Reading a nanobody's interface with ZapA

A lysine projects from a helix of ZapA, a bacterial cell division protein, here from Arcicella, and in the starting model the nanobody surrounds it with acidic, amide and aromatic side chains. Every structure and binding effect below is a computer prediction, not a measurement.

Target: MDKKIPCNIIVGTEAFSLSAANELEEEIVRKSAKLINEKMQHYQQKNGIKSTQRLLALAALDFVMSNLKFDLQHTDLQESVFDKVVELEKMIDHITTEFQ

Starting nanobody: QVQLVESGGGLAKPGGSLRLSCVATGTAVSTNDVGWYRQAPGKDRELVAEIFGSGLIIYADSVKGRFTISRDDAKNAVYLQMSDLKSEDTAVYYCNIDDYGGNPYATPPDSYWGQGTRVTVSS

Predicted complex (target, then binder):
């Protein structure tokens, strides 16, 4: 049973009224808003940036760049795992052939 | 234990150049936010330049085009190349790391500061 869950969040100074498909999506939405706001507050307090637009842009760039770097690393790992599976399949084929 | 050691400060003439170095131990510069801040006598500490763990770089408006921040992952060091120095650049320069403990979504980070290196620009 899919119930939509109301999500009212604030990002920076902007309020959003959203609905989440399930509890996991609701948690992700709320955590995302919290992380963005905390990152903006940190930049304001430490780096002295006062413009909300610049704070949001910096937070967005930082999170997106981090995510893209993670995606590249994940792709490399997947390729390495695939190569190892192919190697294991070849080893199994050799063992099977030797006993036949 | 995170430790930061700055070096490279000193006396320079207007228009001159200096290169500051910061060597970190106890954490990696490549995965954390690292930067340079400065404090002139009687003033608040201010941002000079920062490299975020993501690779994003920001500069204070007052130093854009004159200063360049960089890092060397193999030496675990952060540098500030200062060119076209002005008397207004006179300050104690501090290296800083915001350490996220391997989780880029951890907030707040643990913040570490060096003891500072003095830069004096005088005619």
């Amino acid at each position: 049973m899919d119930k939509k869950i109301p999500c009212n969040i604030i990002v920076g100074t902007e309020a959003f009224s959203l609905s989440a498909a399930n509890e996991l999506e609701e948690e992700i939405v709320r955590k995302s808003a919290k992380l963005i706001n905390e990152k903006m507050q940190h930049y304001q307090q430490k780096n002295g940036i006062k413009s909300t637009q610049r704070l949001l842009a910096l937070a967005a760039l930082d999170f997106v760049m981090s995510n893209l770097k993670f995606d590249l690393q994940h792709t490399d790992l997947q390729e390495s795992v695939f190569d190892k599976v192919v190697e294991l399949e070849k080893m199994i084929d050799h063992i099977t052939t030797e006993f036949q | 234990q995170v430790q930061l050691v700055e070096s490279g400060g000193g006396l320079a003439k207007p228009g001159g150049s200096l290169r500051l170095s910061c060597v970190a131990t106890g954490t990696a510069v490549s995965t954390n936010d690292v930067g340079w801040y400065r404090q002139a006598p009687g003033k608040d500490r201010e941002l000079v330049a920062e490299i975020f763990g993501s690779g994003l770089i920001i500069y204070a408006d007052s130093v854009k085009g004159r200063f360049t921040i960089s890092r060397d992952d193999a030496k675990n060091a952060v540098y500030l190349q200062m060119s076209d120095l002005k008397s207004e650049d006179t300050a104690v320069y501090y290296c800083n790391i915001d350490d996220y403990g391997g989780n880029p979504y951890a907030t707040p980070p643990d913040s570490y500061w060096g003891q500072g290196t003095r830069v004096t620009v005088s005619s």

Numbering runs sequentially along each chain, not by an antibody scheme. That lysine is target K46. The binder's CDR3 lies along target L35 to K46, while its CDR2 reaches target L58, L61, D62 and M65. Substitutions are always in the binder, and each variant is built on and compared with the current lead, initially the starting nanobody.

Do S54Y, N96D, D98G and P104L together improve binding? Prediction: no, they make it worse. Binder N96 and D98 both bond to target K46, and S54 to target D62. Glycine cannot keep D98's salt bridge, a plausible cost, but the variant has no reliable pose to inspect.

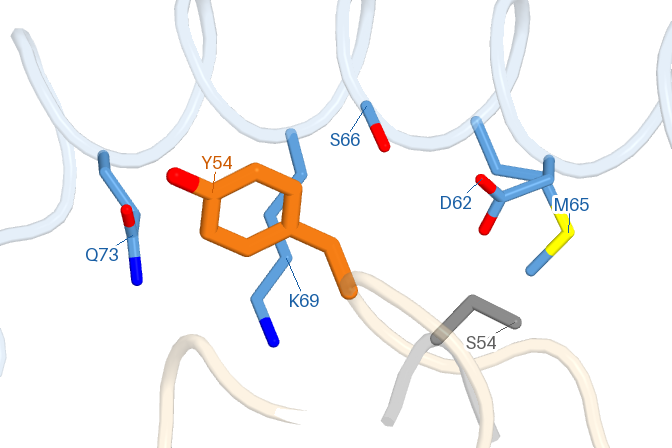
S54Y near target D62, M65 and K69, with the old side chain gray, the new one orange and target residues blue. Here and below, any dashes link polar atoms that lie close in one sampled model; the text counts only contacts that most of the models share.

Do S54Q, Y100H, T107D and P109D give better affinity than the current lead has? Prediction: no, poorer affinity. In CDR3, T107 hydrogen-bonds to target E38 and P109 rests on target H42. Aspartates here could repel E38, though the model cannot place this variant with confidence.

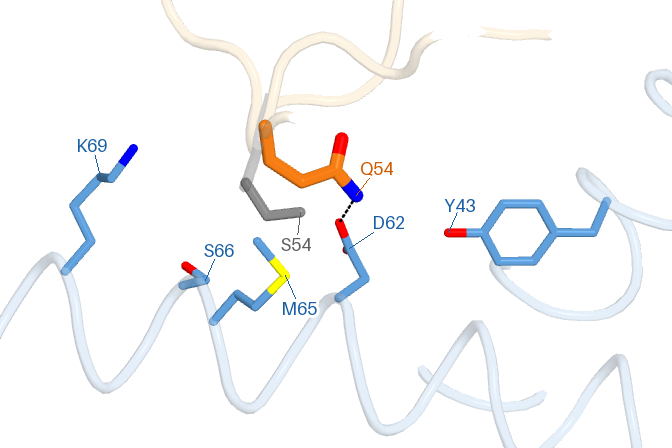
S54Q near target D62, M65 and S66.

How would you characterise the effect of S54L, I58L, Y100D and P109S? Prediction: impaired binding. Leucine at 54 cannot hydrogen-bond to target D62, and the rings that met target K39 and H42 are gone. With the pose uncertain, no single substitution can be blamed.

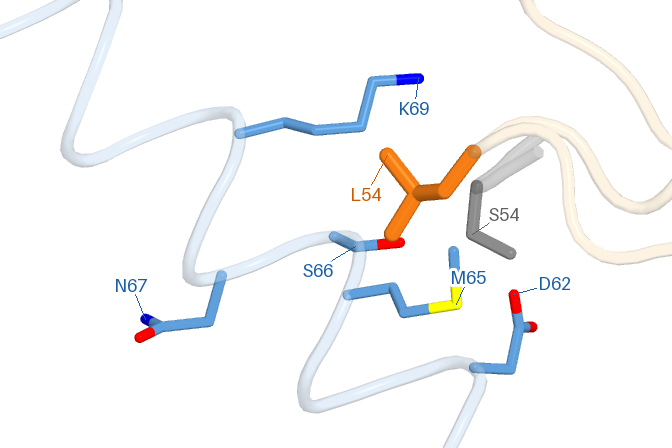
S54L, overlaid on the earlier pose, near target D62 and M65.

Would you expect F52E, N96Q, D98L and T107F to destabilise the complex? Prediction: yes, it is likely destabilised. F52 in CDR2 lies against target Y43 and L58, awkward neighbours for a charge, and leucine at 98 cannot pair with target K46. These are inferences, as no dependable pose emerges.

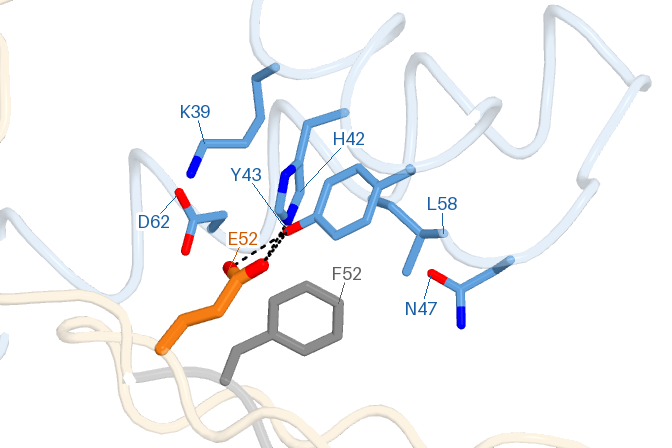
F52E near target Y43, N47 and L58.

Would the variant with L56V, N96L and S111R bind more weakly or more strongly? Prediction: more weakly, most likely, with an unresolved pose. Valine may fall short of target L58, L61 and M65, which binder L56 covers. Position 96 can no longer bond to target K46, and arginine brings a like charge nearby.

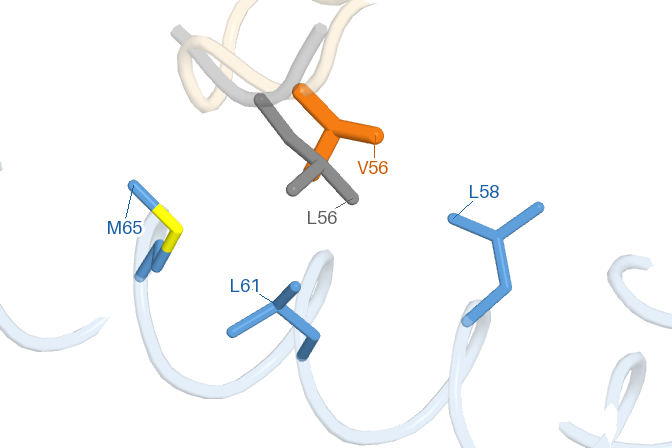
L56V near target L58, L61 and M65.

Do G53R, Y100W and P104R improve binding? Prediction: yes, greatly. Position 53 in CDR2 trades a backbone hydrogen bond to target K69 for a salt bridge with target D62, despite lying near target K39. In CDR3, W100 replaces tyrosine's hydrogen bond to K39 with broad packing on target K39, H42 and Y43. R104 finds no lasting partner, and binder S54 loses its bond to D62. The charge pair and larger ring may both help, but they arrive together. This variant becomes the current lead.

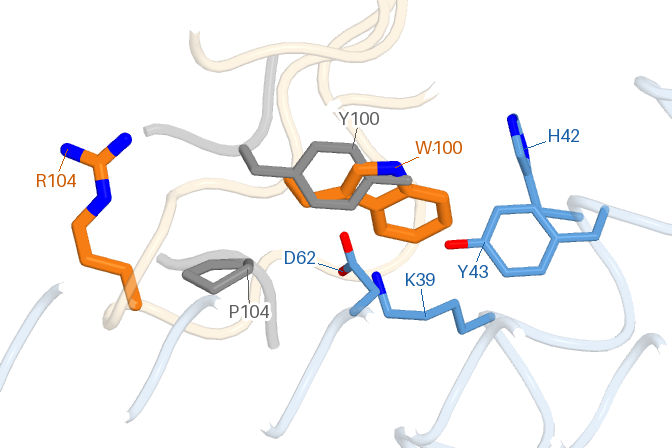
Y100W and P104R, with the old binder overlaid on the new pose, near target K39, H42, Y43 and D62.

Do R53K, L56D, D98S and Y105W give better affinity? Prediction: no, far poorer affinity, and no trustworthy pose. Lysine keeps the charge that pairs with target D62, but serine gives up the one facing target K46. Aspartate lands beside nonpolar target L58, and tryptophan adds bulk by target L35 and F63.

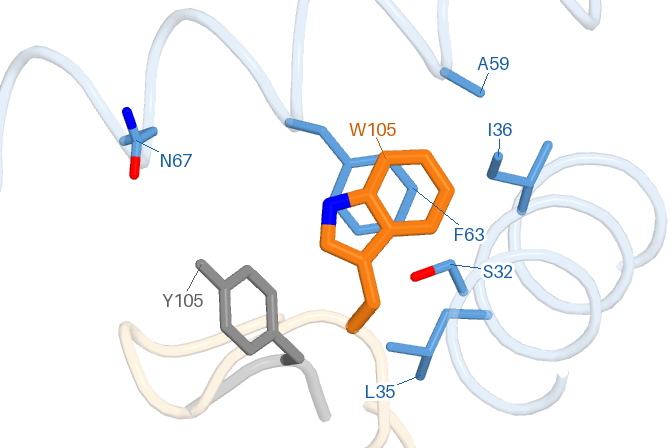
Y105W, overlaid on the earlier pose, near target L35, F63 and N67.

What is the effect of D33E, F52L and G102F? Prediction: severely impaired binding. D33 in CDR1 already lies near acidic target D62, F52 covers target Y43, N47 and L58, and G102's backbone bonds to target S66. Losing the ring or stiffening CDR3 might explain it, but the pose is too uncertain to say.

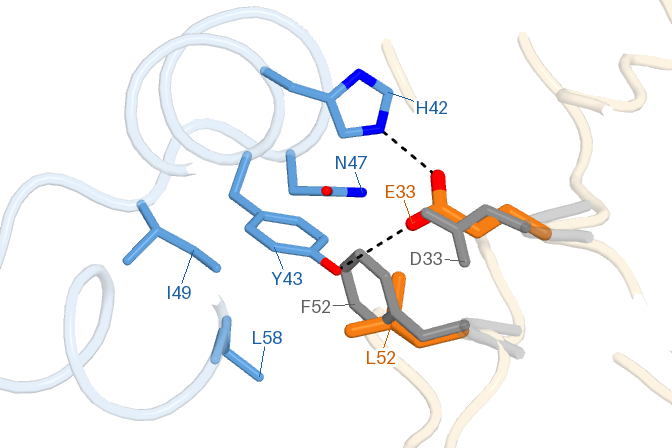
F52L and D33E near target Y43, N47 and L58.

Would you expect D98Y to destabilise the complex? Prediction: yes, probably severely. D98 hydrogen-bonds to target H42 and forms a salt bridge with target K46. This substitution alone leaves the model without a convincing pose, suggesting that a small acid suits this basic spot much better than a bulky, neutral ring.

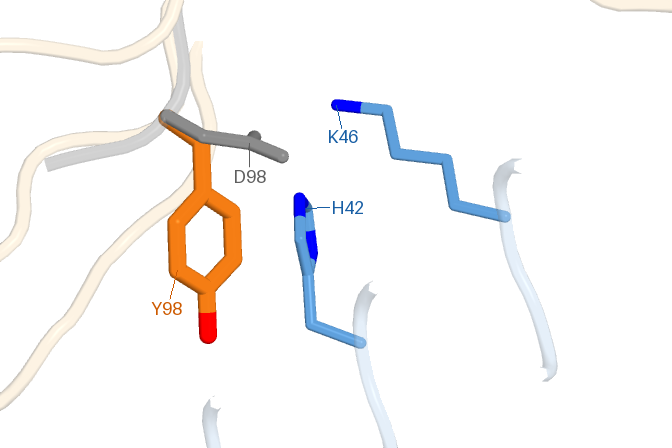
D98Y near target H42 and K46.

Would the variant with N96Q, D98I and N103F bind more weakly or more strongly? Prediction: much more weakly, most likely. Glutamine lengthens one partner of target K46, isoleucine removes the charge of another, and phenylalanine enlarges the residue touching target F70. The pose is doubtful, but the result fits a need for aspartate at 98.

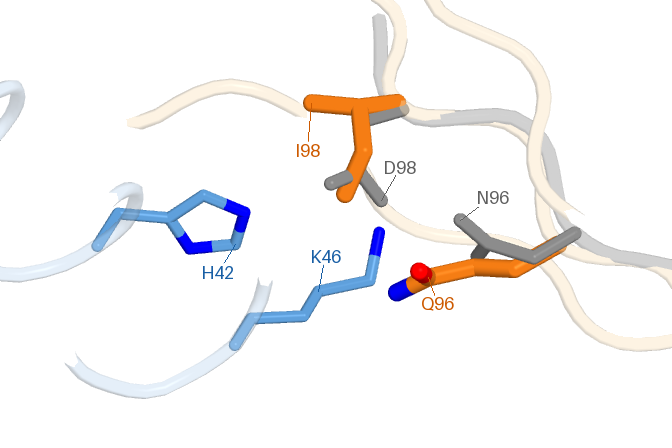
D98I and N96Q, overlaid on the earlier pose, near target H42 and K46.

Do F52L, S54A, D98R and G102H improve binding? Prediction: no, they make it far worse. Arginine at 98 would confront target K46 with its own charge, while smaller residues at 52 and 54 offer less to target Y43, L58, L61 and M65. Without a credible pose, their shares remain unknown.

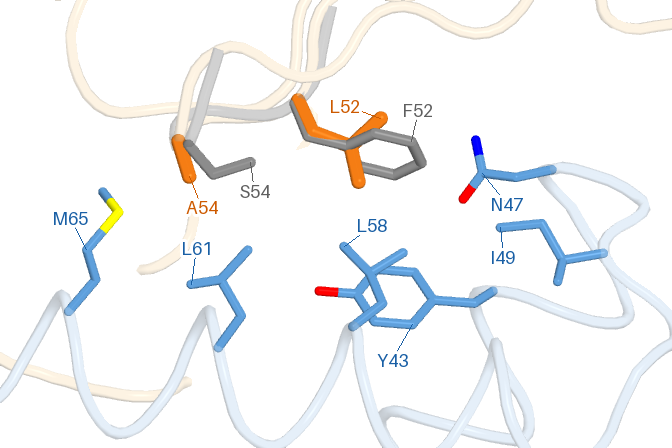
F52L and S54A, overlaid on the earlier pose, near target Y43, L58, L61 and M65.

Does R53G give better affinity? Prediction: no, poorer affinity. Restoring glycine removes the salt bridge with target D62, and binder F52 loses touch with target L58. Binder R104 settles against D62, apparently without compensating. This reversal isolates the arginine and supports crediting it with part of the earlier gain.

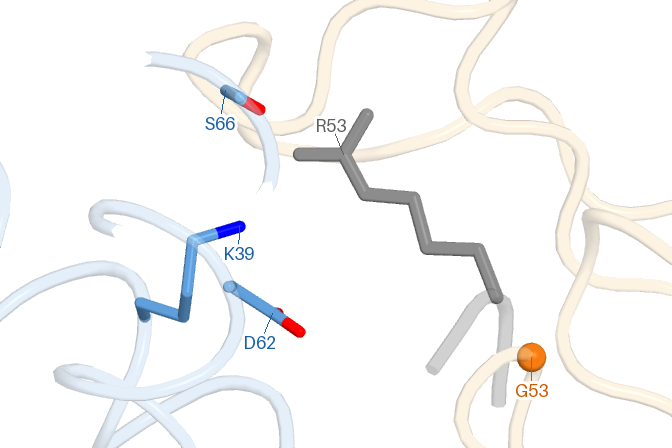
R53G near target K39, D62 and S66.

How would you characterise the effect of Y105D? Prediction: essentially unchanged binding. The tyrosine rests on target L35 and F63, whereas aspartate only grazes L35. That packing therefore seems to contribute little, and the current lead keeps Y105.

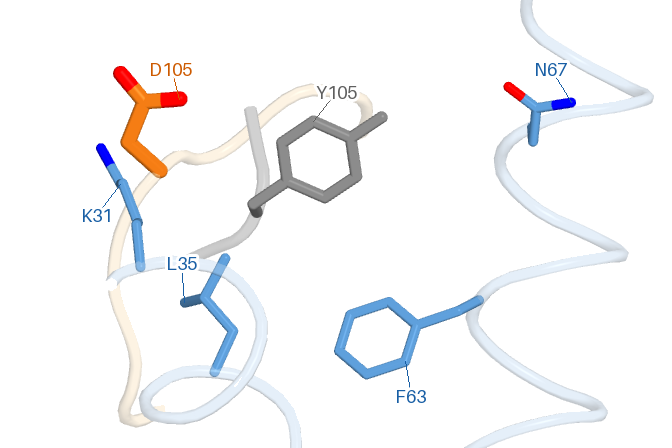
Y105D near target L35, F63 and N67.

Would you expect F52Y, R53F and T107L to destabilise the complex? Prediction: yes, probably severely. Phenylalanine cannot form the salt bridge with target D62, nor leucine the hydrogen bond to target E38, and tyrosine adds a hydroxyl near target Y43 and L58. No secure pose separates these effects.

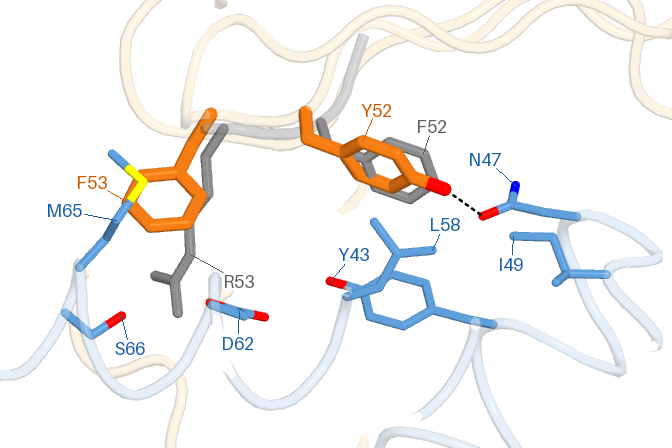
F52Y and R53F near target Y43, L58 and D62.

Would the N103S variant bind more weakly or more strongly? Prediction: probably neither. Serine gives up asparagine's contact with target F70. Binder R53 and R104 gain contacts with target S66, while G102 loses its bond there and other CDR3 packing slips. The changes may cancel, and N103 stays.

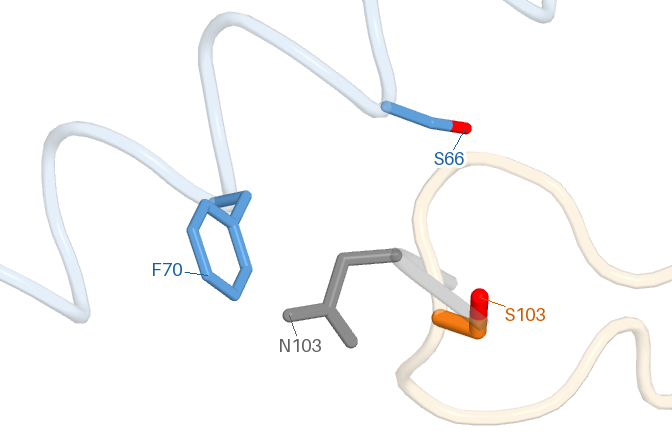
N103S near target S66 and F70.

Does P108K improve binding? Prediction: yes. The proline only brushes target E38, and lysine makes no persistent contact, so the local contacts do not explain the gain. Elsewhere, binder R53 bonds to target S66 and R104 lies against target S66 and N67, while G102's bond to S66 goes. Removing proline may let CDR3 settle differently. This variant becomes the current lead.

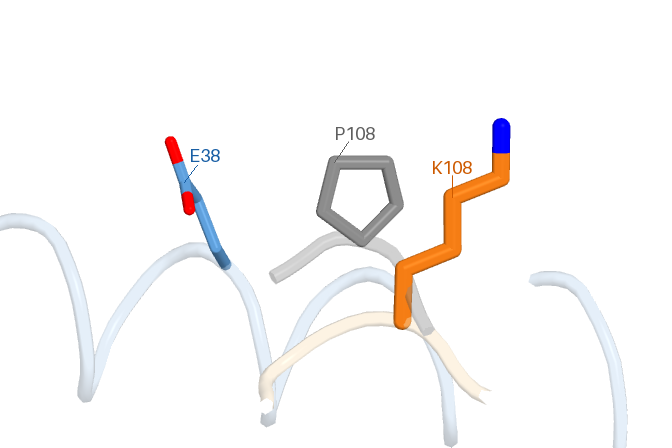
P108K near target E38.

Do S54T, L56I, A106E and D110N give better affinity? Prediction: yes, better affinity. T54 adds target D62 to serine's contacts with target L61 and M65, and I56 packs against target L58 and L61, where leucine only skimmed L58. E106 keeps the backbone bond to target K39, and position 110 still has no stable contact. Snugger CDR2 packing is a plausible cause, though not isolated. All four substitutions enter the current lead.

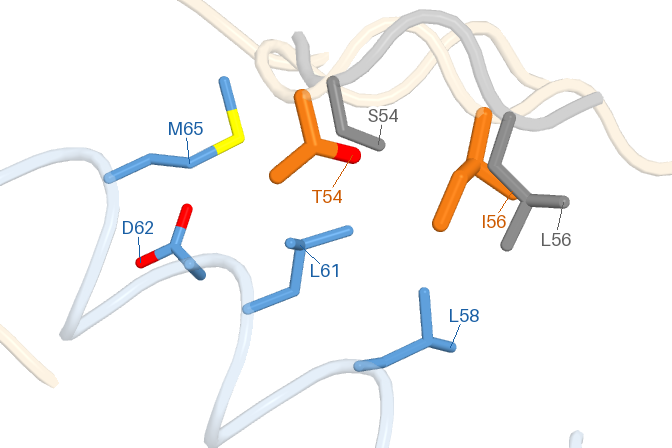
S54T and L56I near target L58, L61, D62 and M65.

What is the effect of I56L, R104L, P109A and S111R? Prediction: severely impaired binding. L56 loses target L61, L104 keeps arginine's packing but not its hydrogen bond to target N67, and A109 leaves target H42. R111 presses a positive charge against target K46, which loses a hydrogen bond from binder Y37 and packing from W113, though it gains a salt bridge from E50. Any of these losses could contribute.

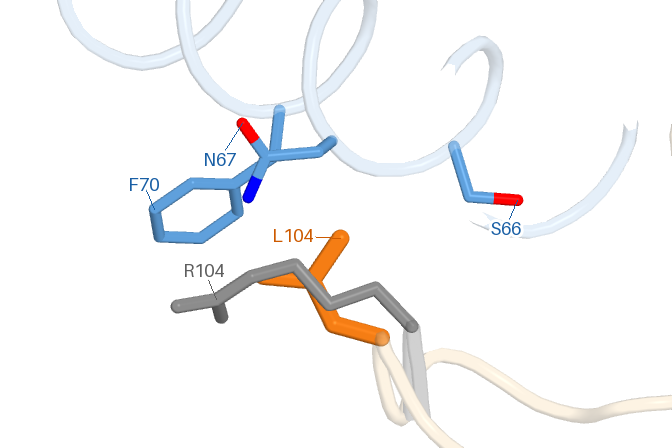
R104L near target S66, N67 and F70.

The best design overall carries G53R, S54T, L56I, Y100W, P104R, A106E, P108K and D110N. It is predicted to bind far better than the start, through a confidently modelled interface.

Final nanobody: QVQLVESGGGLAKPGGSLRLSCVATGTAVSTNDVGWYRQAPGKDRELVAEIFRTGIIIYADSVKGRFTISRDDAKNAVYLQMSDLKSEDTAVYYCNIDDWGGNRYETKPNSYWGQGTRVTVSS

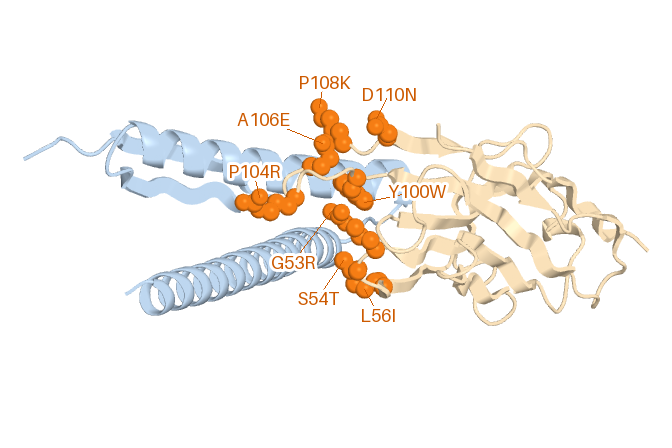
The whole final complex, with the target pale blue, the binder pale orange and side chains that differ from the start as orange spheres.

What does this target want? The predictions most clearly favor complementary charges: aspartate at binder 98 for target K46 and H42, and arginine at binder 53 for target D62. Binder N96 and framework Y37 and W113 complete the setting for K46.

With less certainty, since these changed in groups, they favor aromatic rings at binder 52 and 100, against target Y43 and H42 respectively, and β-branched side chains at 54 and 56 for target L58, L61 and M65. The favored CDR3 has R104 bonding to target N67, T107 to target E38, and P109 resting on H42. Lysine is preferred to proline at binder 108, while 103 and 105 each tolerate the substitution tested alone. The predictions argue against removing either salt bridge and, more tentatively, against crowding target K46 with positive charge or placing acids against the nonpolar patch under CDR2.